The target was a multi-ubiquitin domain-containing protein from Mesorhizobium.

Target sequence: MSGKYEFRYGDTKVDSDQEFMTGAQIKAAIKTLVPAFDPSQDLVLEGRGNDADQVITDDQSVDLSHKHGGPKQFFSRPPTNFGGRA

Starting nanobody, numbered sequentially along its chain: EVQLVESGGGVVQPGGSLRLSCAASGFTLSDSIMYWYRQAAGIERELIASIIGNDFAVYVKSVKGRFTISRDNSENTMYLQMNSLRAEDTGLYYCAKNKSDFSDSSLRIDFGQDYWGQGTLVTVSS

Computed backbone of the complex, before any changes:
């Protein structure tokens, strides 16, 4: 089976047959699996090692292949003005 | 005008099967994120499954492996095939459309403005 990909949101695992998903698609999957999900917040891809976290816009395509470090990890934070940074 | 009409509900024994239909008009179903919800008496409406595009569907744990979304784009209709039905599946089943389509250049999906059908009742009774 060629399309076995996954990502995580908090403790929730999402399996996908698609290697690439847009931010909107990722949010829709999370909404289905996480009833408390707030889609008005920014979707953030957690950085690995020294990489910075990355805000994913709804039209941005994300590669879900497991290149290094396993499945991609997402979380939400307040929208991207400087209130979403610590 | 966007319309969604659910049908196919009925009374079925535990372990039985039922196929629900969601007939859509006023938009192209395959361009939209579509959802199935259900509502048991006295409980808030529960999102149980979505079809997100390119036939990728996501299911909550309680229905995964038993329910399957499909669609017939020539009839602009989405289906929910429900197998191995249980008493806890009893409820009013709704289909819903996300107001923001994938082809929209909007930077955000607005999940608070879904369109809803009227619902179709499923009763699983021993």
């Amino acid at each position: 089976m060629s399309g076995k990909y996954e990502f995580r949101y908090g403790d929730t695992k999402v399996d996908s047959d698609q290697e690439f998903m847009t931010g909107a698609q990722i949010k829709a999957a999370i909404k289905t699996l996480v009833p408390a999900f707030d889609p008005s917040q920014d979707l953030v891809l957690e950085g690995r090692g020294n990489d910075a976290d990355q805000v994913i816009t709804d039209d941005q395509s994300v590669d879900l292949s497991h290149k290094h470090g396993g499945p991609k990890q997402f979380f939400s934070r307040p929208p991207t003005n400087f209130g979403g940074r610590a | 005008e966007v319309q969604l009409v659910e049908s196919g509900g009925g009374v079925v024994q535990p372990g039985g099967s039922l196929r629900l239909s969601c007939a859509a008009s006023g938009f192209t179903l395959s361009d939209s994120i579509m959802y199935w919800y259900r509502q048991a008496a006295g409980i808030e409406r529960e999102l149980i499954a979505s079809i997100i595009g390119n036939d990728f569907a996501v299911y909550v744990k309680s229905v995964k492996g038993r329910f399957t979304i499909s669609r017939d784009n020539s009839e602009n209709t989405m289906y929910l095939q429900m197998n191995s039905l249980r008493a806890e599946d009893t409820g009013l089943y709704y289909c819903a459309k996300n107001k923001s389509d994938f082809s929209d250049s909007s930077l955000r999906i607005d999940f608070g403005q879904d369109y809803w059908g009227q619902g179709t009742l499923v009763t699983v009774s021993s």

All structures and binding outcomes described here were computed, not measured.

## Mutant 1: positions 35, 107 and 111

The starting nanobody, the first template, received asparagine in place of Tyr35, tyrosine in place of Leu107 and methionine in place of Phe111. In CDR3, Phe111 had rested against target Lys27, Ala28, Lys31 and Pro39, while the other two only grazed the target.

Predicted binding was reduced, and no reliable pose emerged. Losing aromatic rings near the target helix may have mattered, but the replacements could not be judged separately.

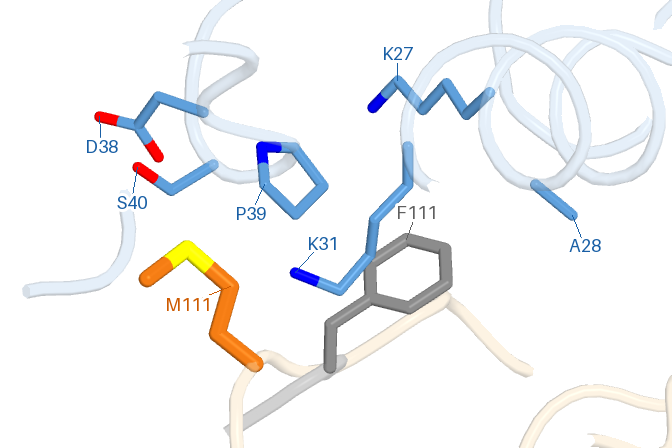
Methionine (orange) in place of Phe111 (gray), with target residues including Lys27, Lys31 and Pro39 in blue. Here and below, any dashes link polar atoms that lie close in one sampled model; the text goes by what most predictions agree on, which may be fewer bonds.

## Mutant 2: position 111

This mutant had only tryptophan in place of Phe111, the ring lying between the target's helix and its Pro39.

It was predicted to bind far better and became the template. Trp111 contacted target Ala24, Lys27, Pro39 and Asp58 and hydrogen-bonded to Asp58, while binder Arg108 no longer sat near the like charge of target Lys27. The indole probably suited this site by combining a broad surface with an NH donor, which phenylalanine lacks.

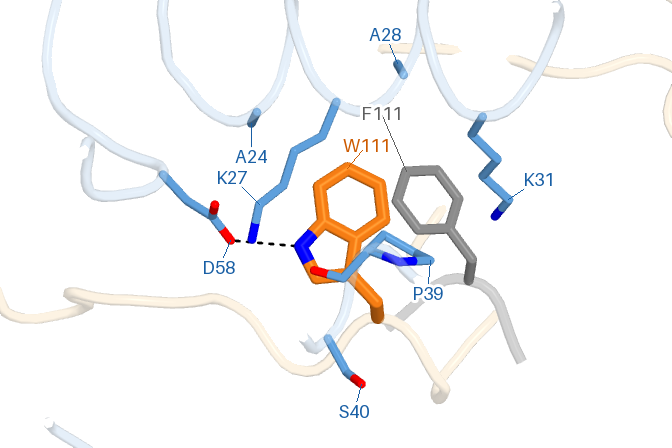
Tryptophan in place of Phe111, among target Ala24, Lys27, Pro39 and Asp58.

## Mutant 3: position 35

In CDR1, lysine was put in place of Tyr35, which had leaned on target Ala28.

The replacement was predicted to be deleterious. Lys35 found no lasting partner, and binder Ile33 lost contact with target Ala24 and Gln25. A flexible cation was probably a poor substitute for a ring so near target Lys31.

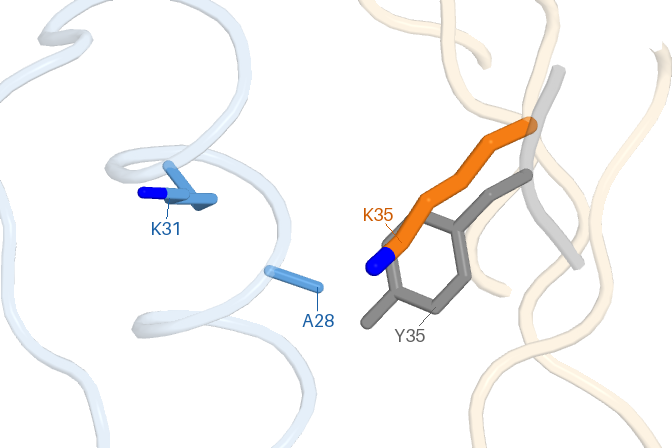
Lysine in place of Tyr35, near target Ala28 and Lys31.

## Mutant 4: positions 53, 56 and 59

CDR2 received asparagine in place of Gly53, tyrosine in place of Phe56 and serine in place of Tyr59. Phe56 had covered target Asp15, Ser16, Gln18 and Met21; the others made only marginal contact.

Predicted binding was essentially unchanged, and the template was kept. Asn53 hydrogen-bonded to target Gln18 and Tyr56 to the backbone of target Asp15, but binder Ile52 and Ile109 lost backbone hydrogen bonds. Gains and losses may have cancelled.

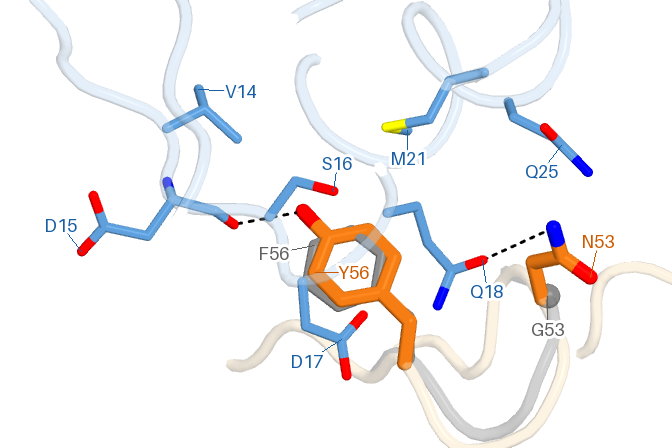
Tyrosine in place of Phe56 and asparagine in place of Gly53, beside target Asp15, Gln18 and Gln25.

## Mutant 5: position 107

Glycine was tried in place of Leu107, which had touched target Thr57 and shared a main-chain hydrogen bond with target Asp58.

This was predicted to be neutral and was not adopted. Gly107 bonded through its backbone to those of target Asp58 and Asp59, perhaps compensating for the missing side chain.

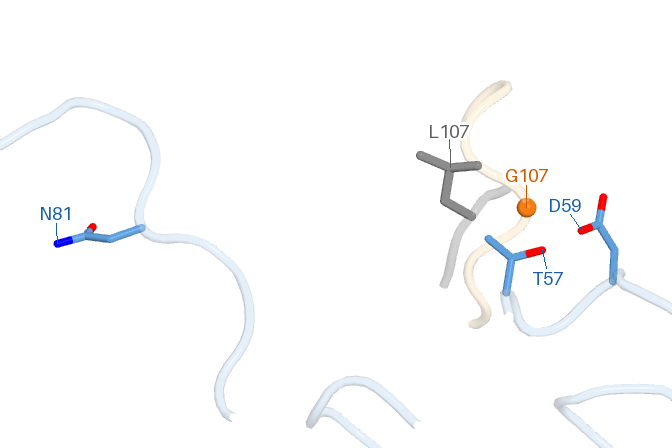
Glycine in place of Leu107, near target Thr57 and Asp59.

## Mutant 6: position 111

Asparagine went in place of Trp111, which had spanned target Ala24, Lys27, Pro39 and Asp58.

The mutant was expected to be a weaker binder. Asn111 reached only target Pro39. Although an amide can also donate hydrogen bonds, it was apparently too short to fill the site or engage target Asp58.

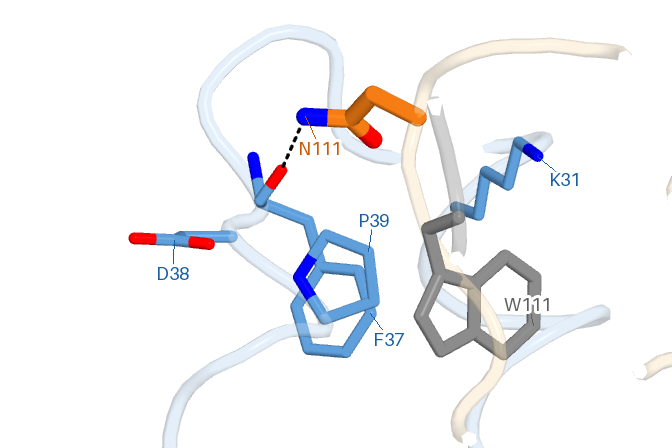
Asparagine in place of Trp111 near target Lys31 and Pro39, with the template laid onto the new pose.

## Mutant 7: positions 52, 58 and 104

This mutant combined methionine in place of Ile52, tryptophan in place of Val58 and arginine in place of Asp104. Ile52 had lain against target Gln25, Ala28 and Ala29, and Val58 against target Ala29, Thr32 and Leu33. Asp104 had no persistent contact.

Predicted binding was greatly reduced. The complex could not be modelled reliably, so no contacts explained the loss. Crowding against the helix was one plausible cause.

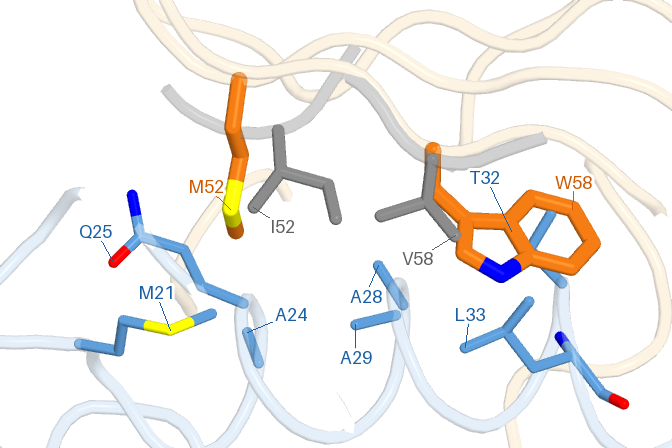
Methionine in place of Ile52 and tryptophan in place of Val58, laid onto the template's pose beside target Gln25, Ala29 and Leu33.

## Mutant 8: positions 50, 53 and 107

The replacements were threonine in place of Ser50, threonine in place of Gly53 and glycine in place of Leu107. Ser50 had hydrogen-bonded to target Thr32, Gly53 had skimmed target Gln18 and Gln25, and Leu107 had met target Thr57 and Asp58.

Predicted binding was improved, and all three entered the template. Thr50 kept the bond to target Thr32, Thr53 settled against target Gln18, and Gly107 made only slight contact. Since Gly107 alone had been neutral, the threonines probably contributed, though neither was tested alone here.

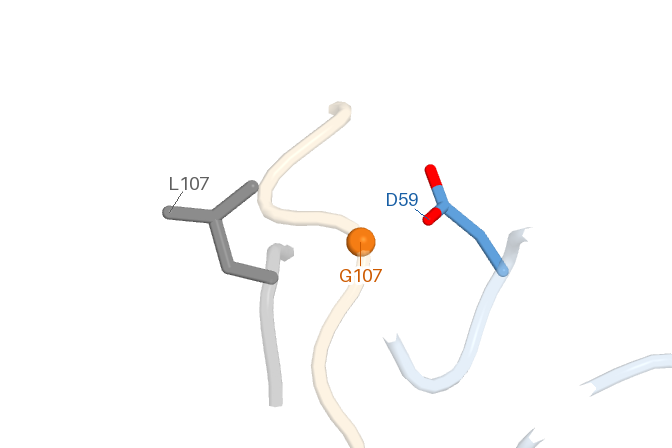
Glycine in place of Leu107 near target Asp59, with the previous template laid onto the new pose.

## Mutant 9: position 52

Leucine was put in place of Ile52, which in this template touched target Gln25 and Ala29.

The replacement was predicted to be beneficial and was carried forward. Leu52 itself contacted only target Gln25, but Thr53 gained a hydrogen bond to that residue, Asn54 met target Gln18, and Tyr35 met target Lys31. Some contacts disappeared, including the bond from binder Tyr37 to target Lys31. Moving the side-chain branch away from the backbone may have let CDR2 seat better.

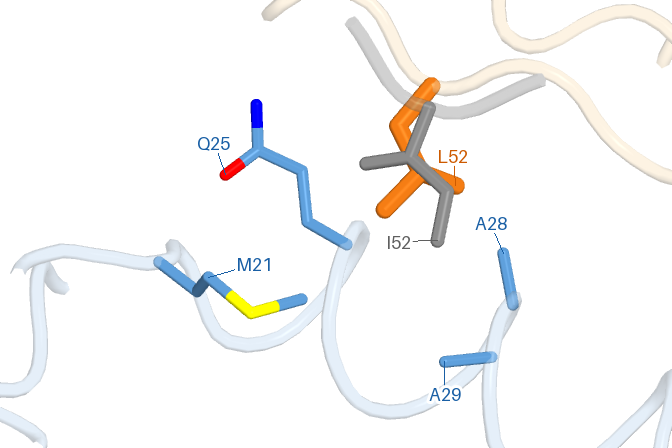
Leucine in place of Ile52, facing target Met21, Gln25, Ala28 and Ala29.

## Mutant 10: position 54

This mutant carried lysine in place of Asn54, which had rested on target Gln18.

It was predicted to bind worse. Lys54 scarcely reached that glutamine, and both the salt bridge from binder Asp114 to target Lys31 and the hydrogen bond from binder Ser103 to target Asp59 were lost. A compact, neutral amide seemed the better fit.

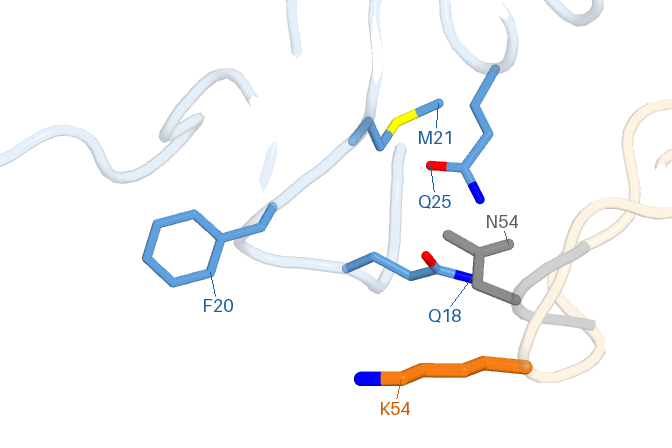
Lysine in place of Asn54, near target Gln18, Phe20 and Met21.

## Mutant 11: position 98

In CDR3, tryptophan went in place of Asn98, which had only brushed target Lys31.

The result was expected to be a far weaker binder. Trp98 pressed against target Lys31 and Pro39, but that lysine lost its contact with binder Tyr35 and its salt bridge with binder Asp114. The bulky ring probably displaced more useful interactions than it supplied.

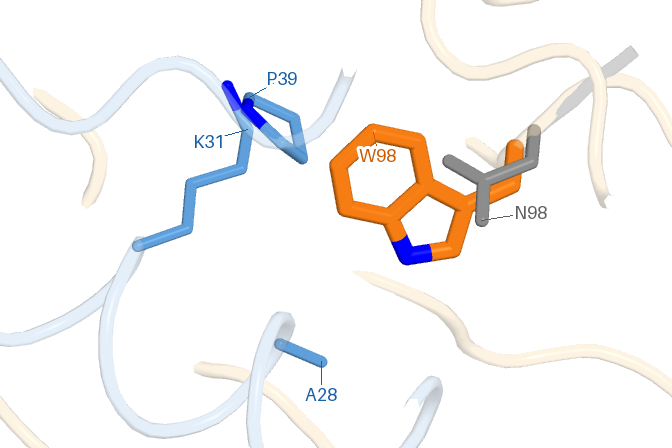
Tryptophan in place of Asn98, beside target Ala28, Lys31 and Pro39.

## Mutant 12: positions 52, 103 and 109

Isoleucine in place of Leu52 came with tyrosine in place of both Ser103 and Ile109. Leu52 had touched target Gln25, Ser103 had hydrogen-bonded to target Asp59, and the Ile109 backbone had bonded to target Asp58.

Together they were predicted to be deleterious. Ile52 and Tyr109 made broader contact, yet Tyr103 lacked the serine's hydrogen bond, and Thr53 lost its bond to target Gln25. The reversal at position 52 may have contributed, in line with mutant 9.

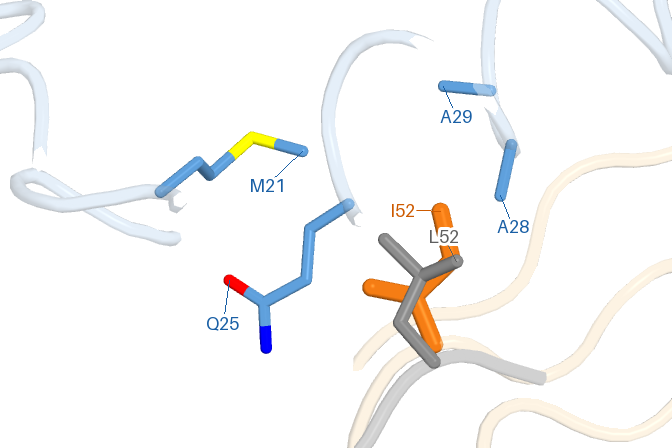
Isoleucine in place of Leu52, facing target Met21, Gln25 and Ala29.

## Mutant 13: position 53

Serine was tried in place of Thr53, a hydrogen-bond partner of target Gln25.

Predicted binding was reduced. Ser53 kept the bond, so local contacts did not explain the result, although the distant salt bridge between binder Asp114 and target Lys31 disappeared. Threonine's methyl group may have steadied the loop.

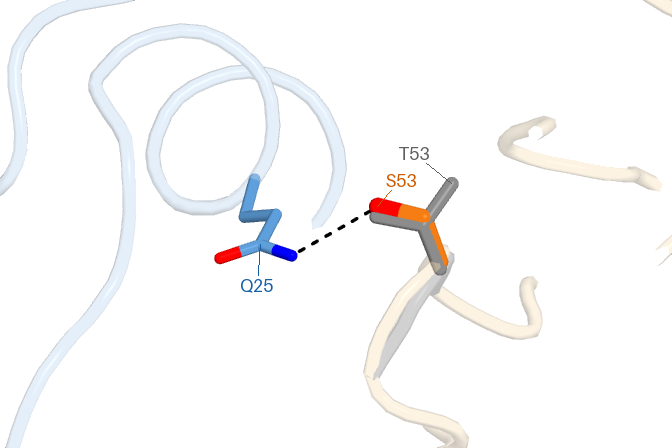
Serine in place of Thr53, beside target Gln25.

## Mutant 14: position 54

Aspartate was put in place of Asn54, the neighbour of target Gln18.

This mutant was predicted to bind worse. Asp54 made little contact with the glutamine, and binder Arg108 lost its salt bridge to target Asp42. Taken with the lysine result, this suggested that neither charge suited the position.

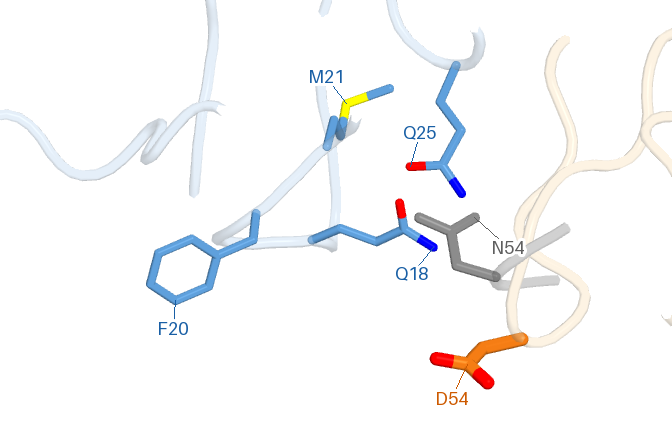
Aspartate in place of Asn54, near target Gln18, Phe20 and Met21.

## Mutant 15: positions 33, 52 and 53

The template received alanine in place of Ile33, valine in place of Leu52 and lysine in place of Thr53. Ile33 had covered target Ala24 and Ala28, while the other two engaged target Gln25.

A weaker binder was expected. Val52 still touched target Gln25, but Ala33 hardly reached the helix and Lys53 made no hydrogen bond. Either loss could have outweighed the contacts gained nearby.

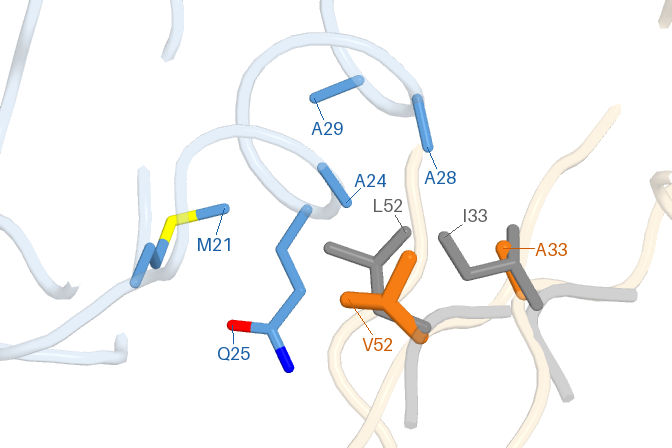
Valine in place of Leu52 and alanine in place of Ile33, opposite target Ala24, Gln25 and Ala28.

## Mutant 16: position 107

Asparagine went in place of Gly107, whose backbone had hydrogen-bonded to that of target Asp58.

The replacement was predicted to be deleterious. That bond disappeared, binder Ser103 let go of target Asp59, and binder Ile109 lost its packing against target Asp58. Leucine had been tolerated earlier, so a change in loop shape seemed likelier than a simple lack of room.

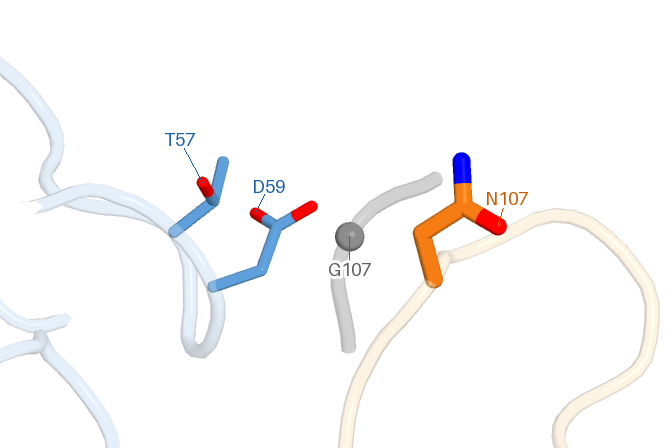
Asparagine in place of Gly107, near target Thr57 and Asp59.

## The resulting design and what the predictions favored

Mutant 9 ranked best overall, with a confidently modelled interface and far better predicted binding than the start. It carried threonine in place of Ser50 and Gly53, leucine in place of Ile52, glycine in place of Leu107 and tryptophan in place of Phe111.

Final sequence: EVQLVESGGGVVQPGGSLRLSCAASGFTLSDSIMYWYRQAAGIERELIATILTNDFAVYVKSVKGRFTISRDNSENTMYLQMNSLRAEDTGLYYCAKNKSDFSDSSGRIDWGQDYWGQGTLVTVSS

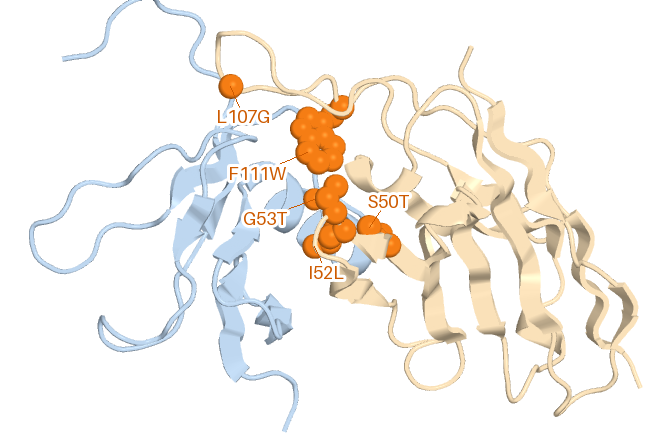
The final complex, with the target pale blue, the binder pale orange and side chains that differ from the start as orange spheres.

Above all, the predictions favored tryptophan at binder position 111, lying between the target's helix and Pro39 and hydrogen-bonding to its Asp58. In CDR2 they preferred leucine over isoleucine at 52, threonine over serine at 53, and neutral asparagine at 54, together facing target Gln25 and Gln18.

In the best model, binder Ile33, Tyr35, Leu47, Val58 and Val60 provided a largely hydrophobic surface for the helix. Thr50 offered a hydroxyl to target Thr32, and the Phe56 ring covered target Asp15 through Gln18. CDR3 held target Asp58 and Asp59 through Ser103 and the backbone at 107 and 109, while binder Arg108 and Asp114 paired with target Asp42 and Lys31, respectively. Most of these supporting positions were never varied alone.

The predictions argued against lysine at 35, either charge at 54, a bulky ring at 98, asparagine at 107 and a small side chain at 111. Less certainly, they also disfavored added bulk at 58 and a trimmed side chain at 33.